# Nanobody edits against a DUF4258 domain-containing protein

Target, a DUF4258 domain-containing protein from Pseudomonadota: MNDANMQRIIRELAQKSENVFFEPHAKKRMRQRNITPTQVYACLRKGVIDEPAHENIRGNWKCTLRHQHAGDLVRLTAVIEKDENGDWIAVVTVF

Starting nanobody (VHH), 113 residues: QVQLVESGGGLVQPGRSLRLSCAASGYDVEFYANAWYRQAPGKQRELVASIDVDGSTNYADSVKGRFTISRDNGKNTVYLQMNSLKPEDTAVYYCNVVGRDYWGQGTQVTVSS

The two are predicted to dock like this:
């Protein structure tokens, strides 16, 4: 999967919050960095790939996205997960 | 375990107001879009109002201008303010995370003269 296609898929999925899951580590980092869910969704919906897409050890596609809004920079790692009900986004961490 | 407890329903006369509450546990309402649904006897459950993560809202045409969805992230609670109630608003009201199947018992709203 190339970066353009992964970015498009992430943007499509992130329009509906039911397609987004926050891993416990990501929630911890959000608290430590004062990053809100709204800022994370803005990054998923409007961000650009910051580190190229690649397959992780489980065969799922992973990338880093960044988005700057009103001087706030958010970077996050997202994975496209798959199950019998379709694809969804796991937010693994924020920087 | 996700648990949603709706409350605030009752029997009221047309034109009156009610405020419904949805106390959520097992997830953080701040992280997901939340919605109110209703189901009248013999009808399918329908979307009434939704609130997205960024606070943006959407309403069924039949309730626009009369109902307001809101949330309190600190209390992990979603609300539905229902003004100018009509007999056709009579239904069991349910809250849920948008796109999820976590249905509780709901709360009955009955609008009758």

The site on the target combines helix residues Ser17, Glu18, Lys27, Met30, Pro37, Thr38 and Tyr41 with strand residues Val20, Phe21 and Phe22. Numbering is sequential along each chain and follows no antibody scheme. All structures and binding effects here are computed predictions, with no experimental measurements behind them.

In the starting binder's CDR1, Phe31 nestles among the target's Phe22, Lys27, Met30 and Pro37, while Glu30, Tyr32 and Ala33 contact the target's Pro37 or Ser17. CDR2 contributes Asp52 and Val53, and CDR3 contributes Arg100. Each round edits the running best, initially this design, and is compared with it.

## Round 1: Asp52Trp

Asp52Trp, in CDR2, is predicted to be deleterious. The aspartate forms a salt bridge with the target's Arg45, whereas tryptophan only grazes Gln15, Ser17 and Arg45. Binder Val53 also loses its backbone hydrogen bond to the target's Thr38. The large ring apparently finds too little packing to compensate.

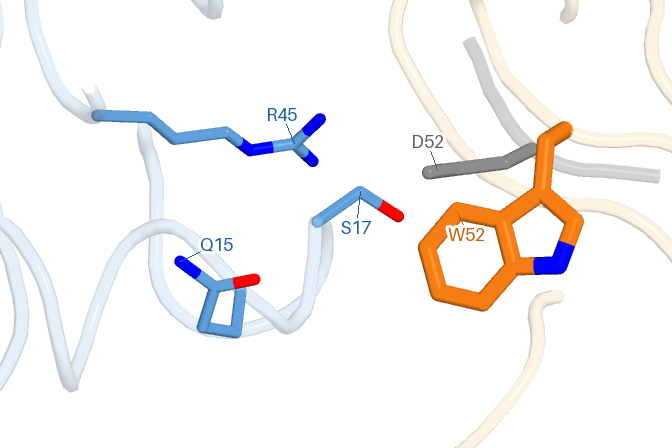
Asp52Trp near target Gln15, Ser17 and Arg45, with the old side chain gray, the new one orange and target residues blue. Dashes in these pictures mark polar contacts in a single prediction; a bond that most other predictions lack is treated as absent in the text.

## Round 2: Val53Ser and Arg100Ile

Together, Val53Ser and Arg100Ile are expected to hurt badly. Val53 rests against the target's Pro37 and Tyr41, while Arg100 lies against its Glu18 and hydrogen bonds to that residue's backbone. The variant cannot be placed reliably on the target. Serine offers less nonpolar surface and isoleucine lacks a polar side chain, but their effects cannot be separated.

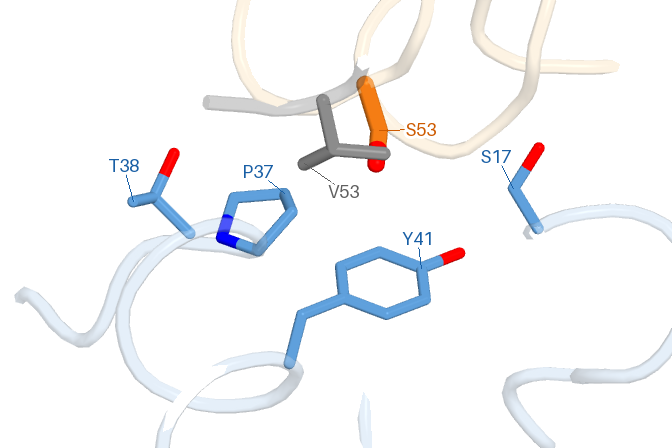
Val53Ser with target Ser17, Pro37, Thr38 and Tyr41.

## Round 3: Tyr32Trp and Asp54Pro

Tyr32Trp with Asp54Pro is predicted to diminish binding. Position 32 moves from the target's Ser17 to Phe21. Position 54, previously marginal, packs against the target's Thr38 and Tyr41 and makes a backbone hydrogen bond to Thr38.

Binder Val53 gains contacts with the target's Ser17, but the backbone hydrogen bonds of binder Phe31 and Ala33 disappear, as does Asp52's salt bridge. The new contacts seem to come at the expense of CDR1's anchoring.

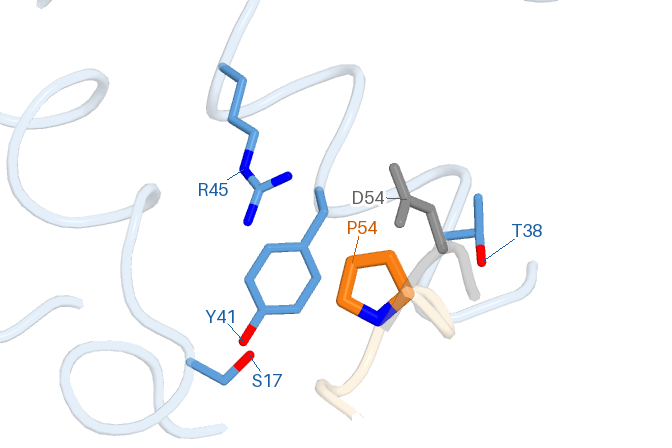
Asp54Pro with target Ser17, Thr38, Tyr41 and Arg45.

## Round 4: Gly99Asn

Gly99Asn, in CDR3, is predicted to be highly harmful. Glycine only brushes the target's Glu18, yet with asparagine no dependable binding mode emerges. So faint a contact cannot explain this; the loop may need glycine's small size or backbone freedom.

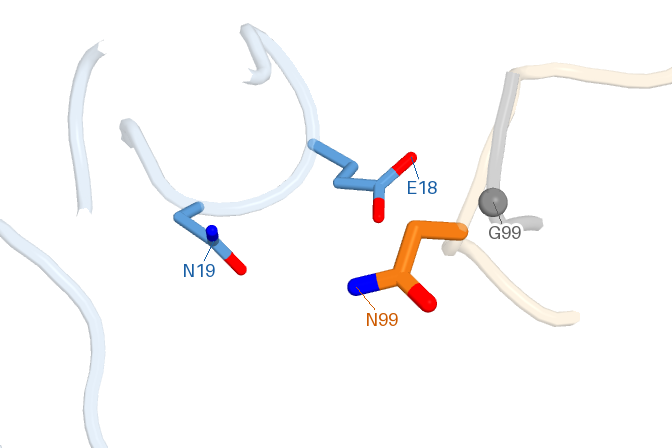
Gly99Asn beside target Glu18 and Asn19.

## Round 5: Asp28Gly

Asp28Gly, in CDR1, is predicted to be neutral. The aspartate's faint contact with the target's Lys27 disappears. Elsewhere, binder Asp54 gains a salt bridge to the target's Arg45 and Arg100 bonds to the backbone of its Val20, while Val53 leaves its Pro37. These shifts may cancel, and the edit is not kept.

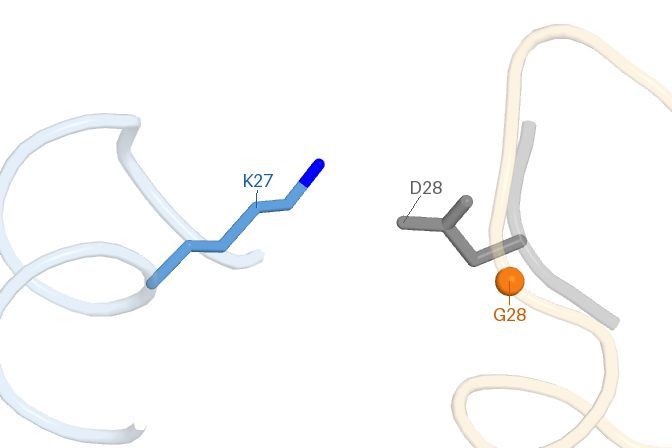
Asp28Gly near target Lys27.

## Round 6: Ala33Thr and Arg100His

The pair Ala33Thr and Arg100His is predicted to be harmless, with no clear gain. Position 33 keeps its hydrogen bond to the target's Ser17, consistent with that bond using the binder's backbone. Histidine gives up arginine's hydrogen bond and most of its contact with the target's Glu18, suggesting these are dispensable unless threonine compensates. The starting design remains the running best.

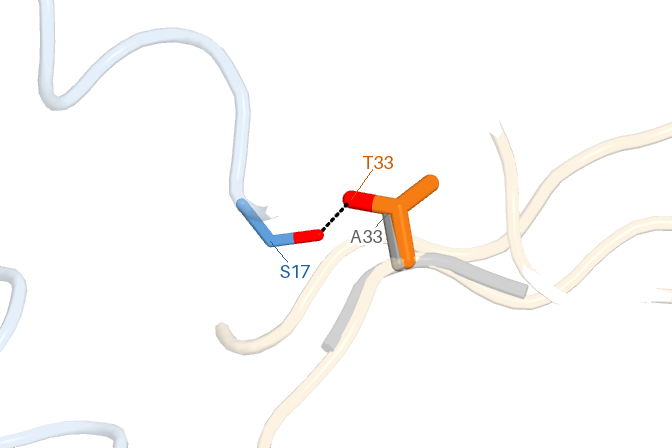
Ala33Thr beside target Ser17.

## Round 7: Tyr32Leu and Asp54Tyr

Combining Tyr32Leu and Asp54Tyr is expected to give a much weaker binder. Beforehand, Tyr32 lies against the target's Ser17, and Asp54 skims its Thr38 and Arg45. Afterwards the binder's placement is uncertain. Losing a ring in CDR1, adding a bulky one in CDR2, or both could be responsible.

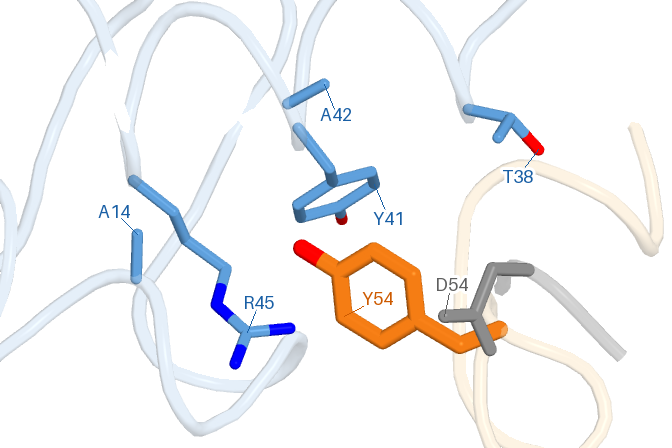
Asp54Tyr with target Ala14, Thr38, Tyr41, Ala42 and Arg45.

## Round 8: Gly99Ser

Gly99Ser is expected to hurt. Serine remains as peripheral to the target's Glu18 as glycine, but binder Asp52 loses its salt bridge and Val53 its backbone hydrogen bond. Even a small side chain here may alter how the whole binder sits, though less disruptively than asparagine.

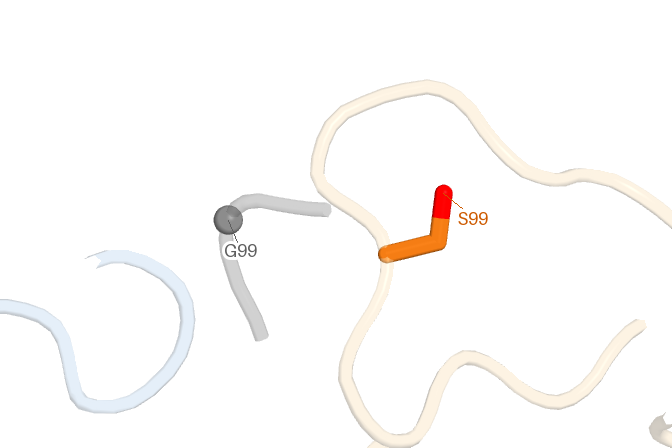
Gly99Ser with the old binder laid onto the new pose and no target residue close enough to draw.

## Round 9: Glu30Asp and Ala33Lys

Glu30Asp with Ala33Lys is predicted to be beneficial. The shorter Asp30 largely withdraws from the target's Pro37, while Lys33 preserves the backbone hydrogen bond to its Ser17. Binder Tyr32 gains a hydrogen bond to the backbone of the target's Val20, and Asp52 loses its salt bridge to Arg45.

A better-seated CDR1 may outweigh that loss, although neither edit can be credited alone. Both are carried into the new running best.

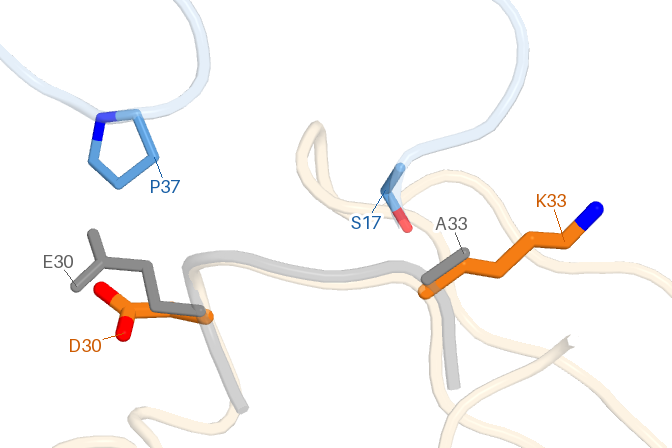
Ala33Lys and Glu30Asp with target Ser17 and Pro37.

## Round 10: Val98Arg

Val98Arg, in CDR3, is predicted to be harmful. Arginine packs against the target's Glu18, which valine hardly reaches, but binder Arg100 loses its own packing there. Despite the opposite charges, no salt bridge appears, so the edit seems only to trade one contact for another.

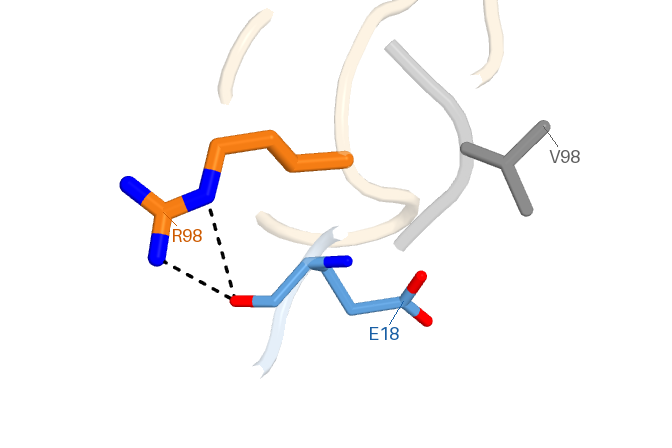
Val98Arg beside target Glu18.

## Round 11: Val98Pro

Val98Pro is predicted to diminish binding. Both residues have only a glancing contact with the target's Glu18, so the contacts do not explain the result. With arginine also disfavored, valine may help by supporting the shape of CDR3.

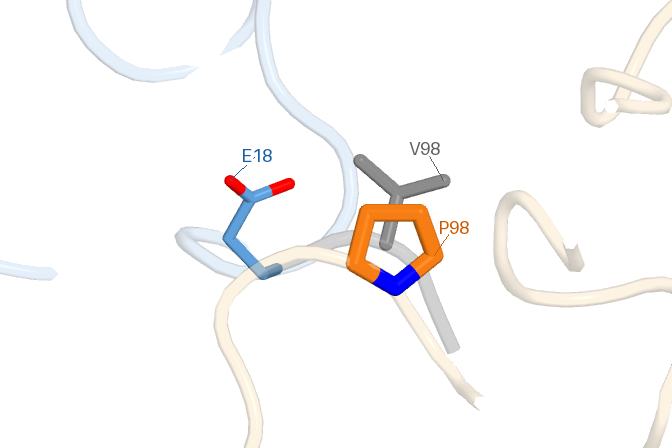
Val98Pro near target Glu18.

## Round 12: Asp28Ser

Asp28Ser is predicted to be strongly deleterious. In the current running best, Asp28 forms a salt bridge with the target's Lys27, and serine keeps no lasting contact. Binder Asp30 settles against the target's Pro37, but Phe31 loses Lys27, Tyr32 loses its bond to Val20, and Arg100 loses its packing against Glu18.

Glycine was tolerated when Asp28 had no such bridge, which suggests that the charge matters once CDR1 is positioned to use it.

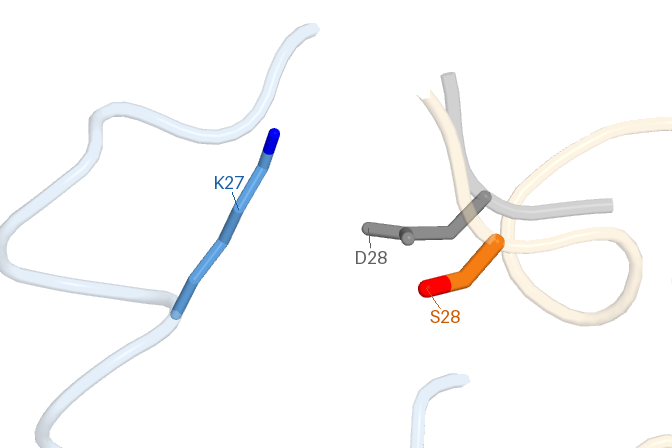
Asp28Ser near target Lys27.

## Round 13: Asp30Leu and Tyr32Met

Asp30Leu together with Tyr32Met is expected to hurt severely. Asp30 has little contact with the target's Pro37, whereas Tyr32 both touches its Ser17 and bonds to its Val20 backbone. The variant has no well-defined placement. Methionine lacks tyrosine's ring and hydroxyl, a plausible cause, though leucine may contribute.

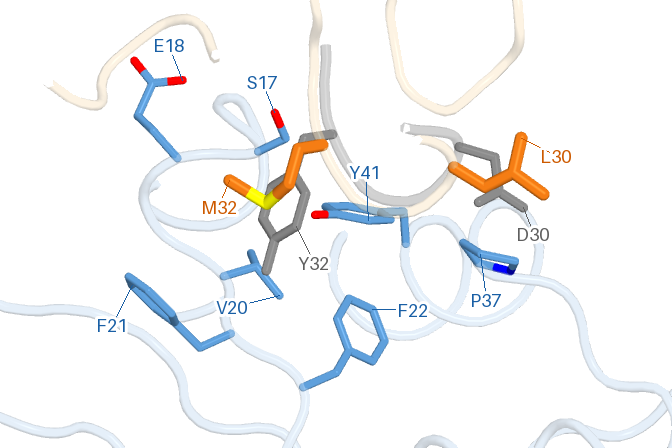
Tyr32Met and Asp30Leu with target Ser17, Glu18, Val20, Phe21, Phe22, Pro37 and Tyr41.

## Round 14: Arg100Phe

Arg100Phe is predicted to boost binding. Phenylalanine keeps the packing against the target's Glu18 while giving up arginine's hydrogen bond to that residue's backbone. A rigid ring may cover the glutamate's nonpolar stem at less cost than a flexible, charged chain, although the contacts alone do not explain the gain. The edit joins the running best.

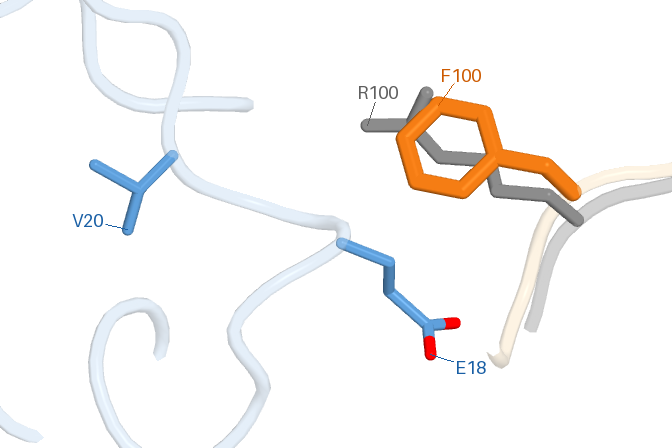
Arg100Phe with target Glu18 and Val20.

## Round 15: Lys33Ala and Gly99Pro

Lys33Ala plus Gly99Pro is expected to yield a far weaker binder. Lys33's backbone bonds to the target's Ser17 and Gly99 grazes its Glu18, but the variant cannot be positioned with confidence. Alanine made the same bond in the starting design and both earlier Gly99 edits were unfavorable, so the rigid proline is the likelier, though unproven, cause.

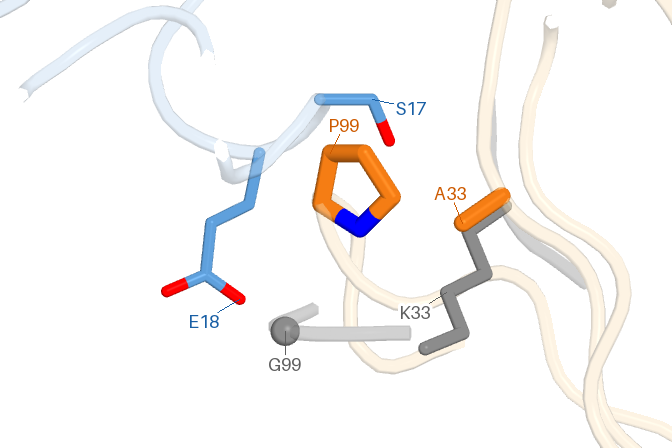
Lys33Ala and Gly99Pro with target Ser17 and Glu18.

## Round 16: Tyr32Ser and Val53Phe

Tyr32Ser with Val53Phe is predicted to be very harmful. Ser32 loses tyrosine's contacts with the target's Ser17 and Val20, while Phe53 extends valine's packing against Pro37 and Tyr41 to Ser17 and Thr38.

Binder Lys33 trades its backbone bond to the target's Ser17 for a salt bridge with Glu18. Binder Asp52 now bonds to that serine, and Val98 replaces Phe100 against the glutamate. The new contacts apparently cannot make up for the displaced anchors.

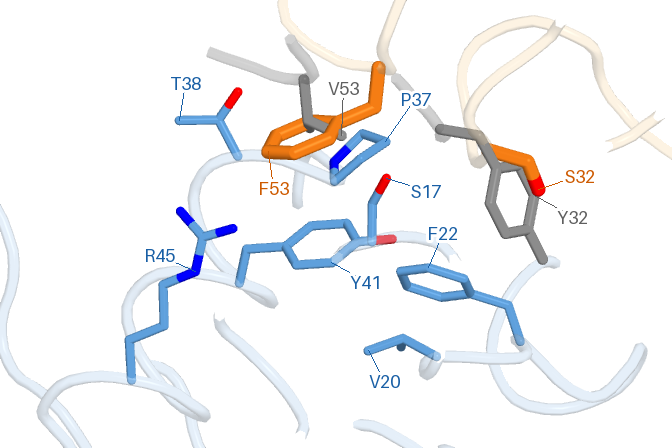
Val53Phe and Tyr32Ser with target Ser17, Val20, Phe22, Pro37, Thr38, Tyr41 and Arg45.

## Round 17: Phe31Pro

Phe31Pro is predicted to diminish binding sharply. Phenylalanine fills the space among the target's Phe22, Lys27, Met30 and Pro37, and its backbone hydrogen bonds to Tyr41. With proline, no credible binding mode is found. Proline removes the aromatic ring and the backbone NH and restricts the loop, any of which could undo this anchor.

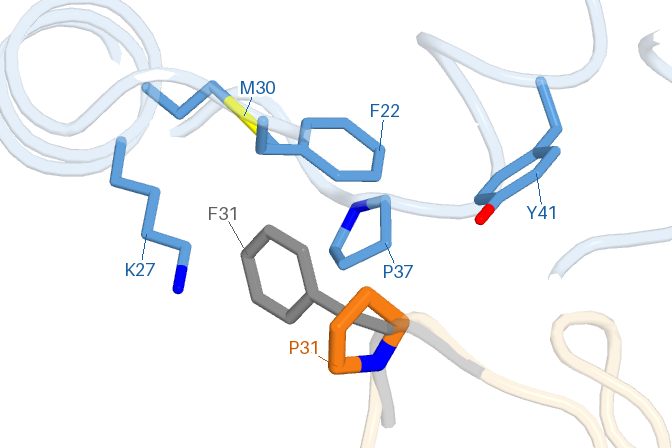
Phe31Pro, with the variant laid onto the earlier design's pose, among target Phe22, Lys27, Met30, Pro37 and Tyr41.

## Round 18: Asp54Leu

Asp54Leu is predicted to be markedly deleterious. Aspartate only skims the target's Thr38, while leucine presses against Thr38, Tyr41 and Ala42. Binder Asp30 regains the target's Pro37 and Asp52 its Arg45, but Asp28's salt bridge, Tyr32's hydrogen bond and Val53's packing against Pro37 are lost. As in round 3, added packing here seems to pull CDR1 out of place.

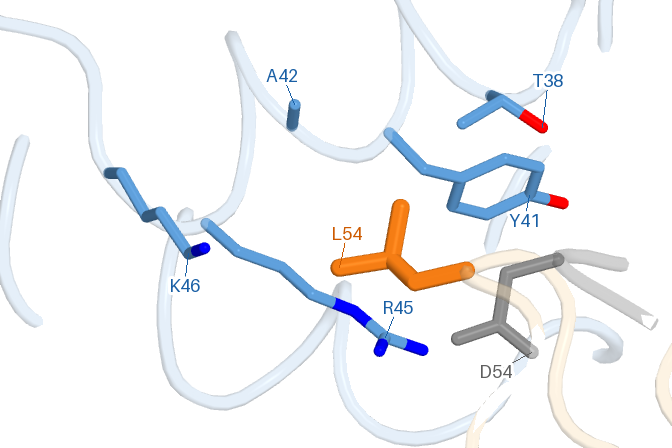
Asp54Leu with target Thr38, Tyr41, Ala42, Arg45 and Lys46.

## Final design

The overall best comes from round 14 and carries Glu30Asp, Ala33Lys and Arg100Phe. It is expected to be a much stronger binder than the starting design, and its interface is modelled with moderate confidence.

Final sequence: QVQLVESGGGLVQPGRSLRLSCAASGYDVDFYKNAWYRQAPGKQRELVASIDVDGSTNYADSVKGRFTISRDNGKNTVYLQMNSLKPEDTAVYYCNVVGFDYWGQGTQVTVSS

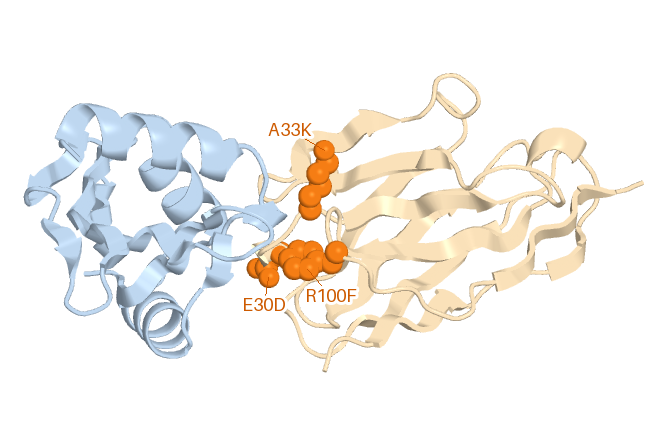
The final complex, with the target pale blue, the binder pale orange and side chains that differ from the start as orange spheres.

## What this target wants from a binder

The predictions favor an interface carried by CDR1. Binder position 31 suits an aromatic side chain among the target's Phe22, Lys27, Met30 and Pro37, with a backbone bond to Tyr41. Position 28 suits an acid that reaches the target's Lys27. Tyrosine at 32 contacts the target's Ser17 and Val20 backbone; every replacement fared worse, though always alongside another edit. Position 33 supplies a backbone bond to the target's Ser17, with lysine favored in combination with Asp30.

Outside CDR1, the predictions favor a compact nonpolar residue at binder position 53, against the target's Pro37 and Tyr41, and phenylalanine at 100, against its Glu18. A salt bridge to the target's Arg45 appears optional.

They disfavor replacing binder Gly99 or Val98, despite their faint contacts, and placing tryptophan at 52, proline at 31 or larger nonpolar residues at 54. Extra contacts are not predicted to pay when they cost CDR1 its existing ones.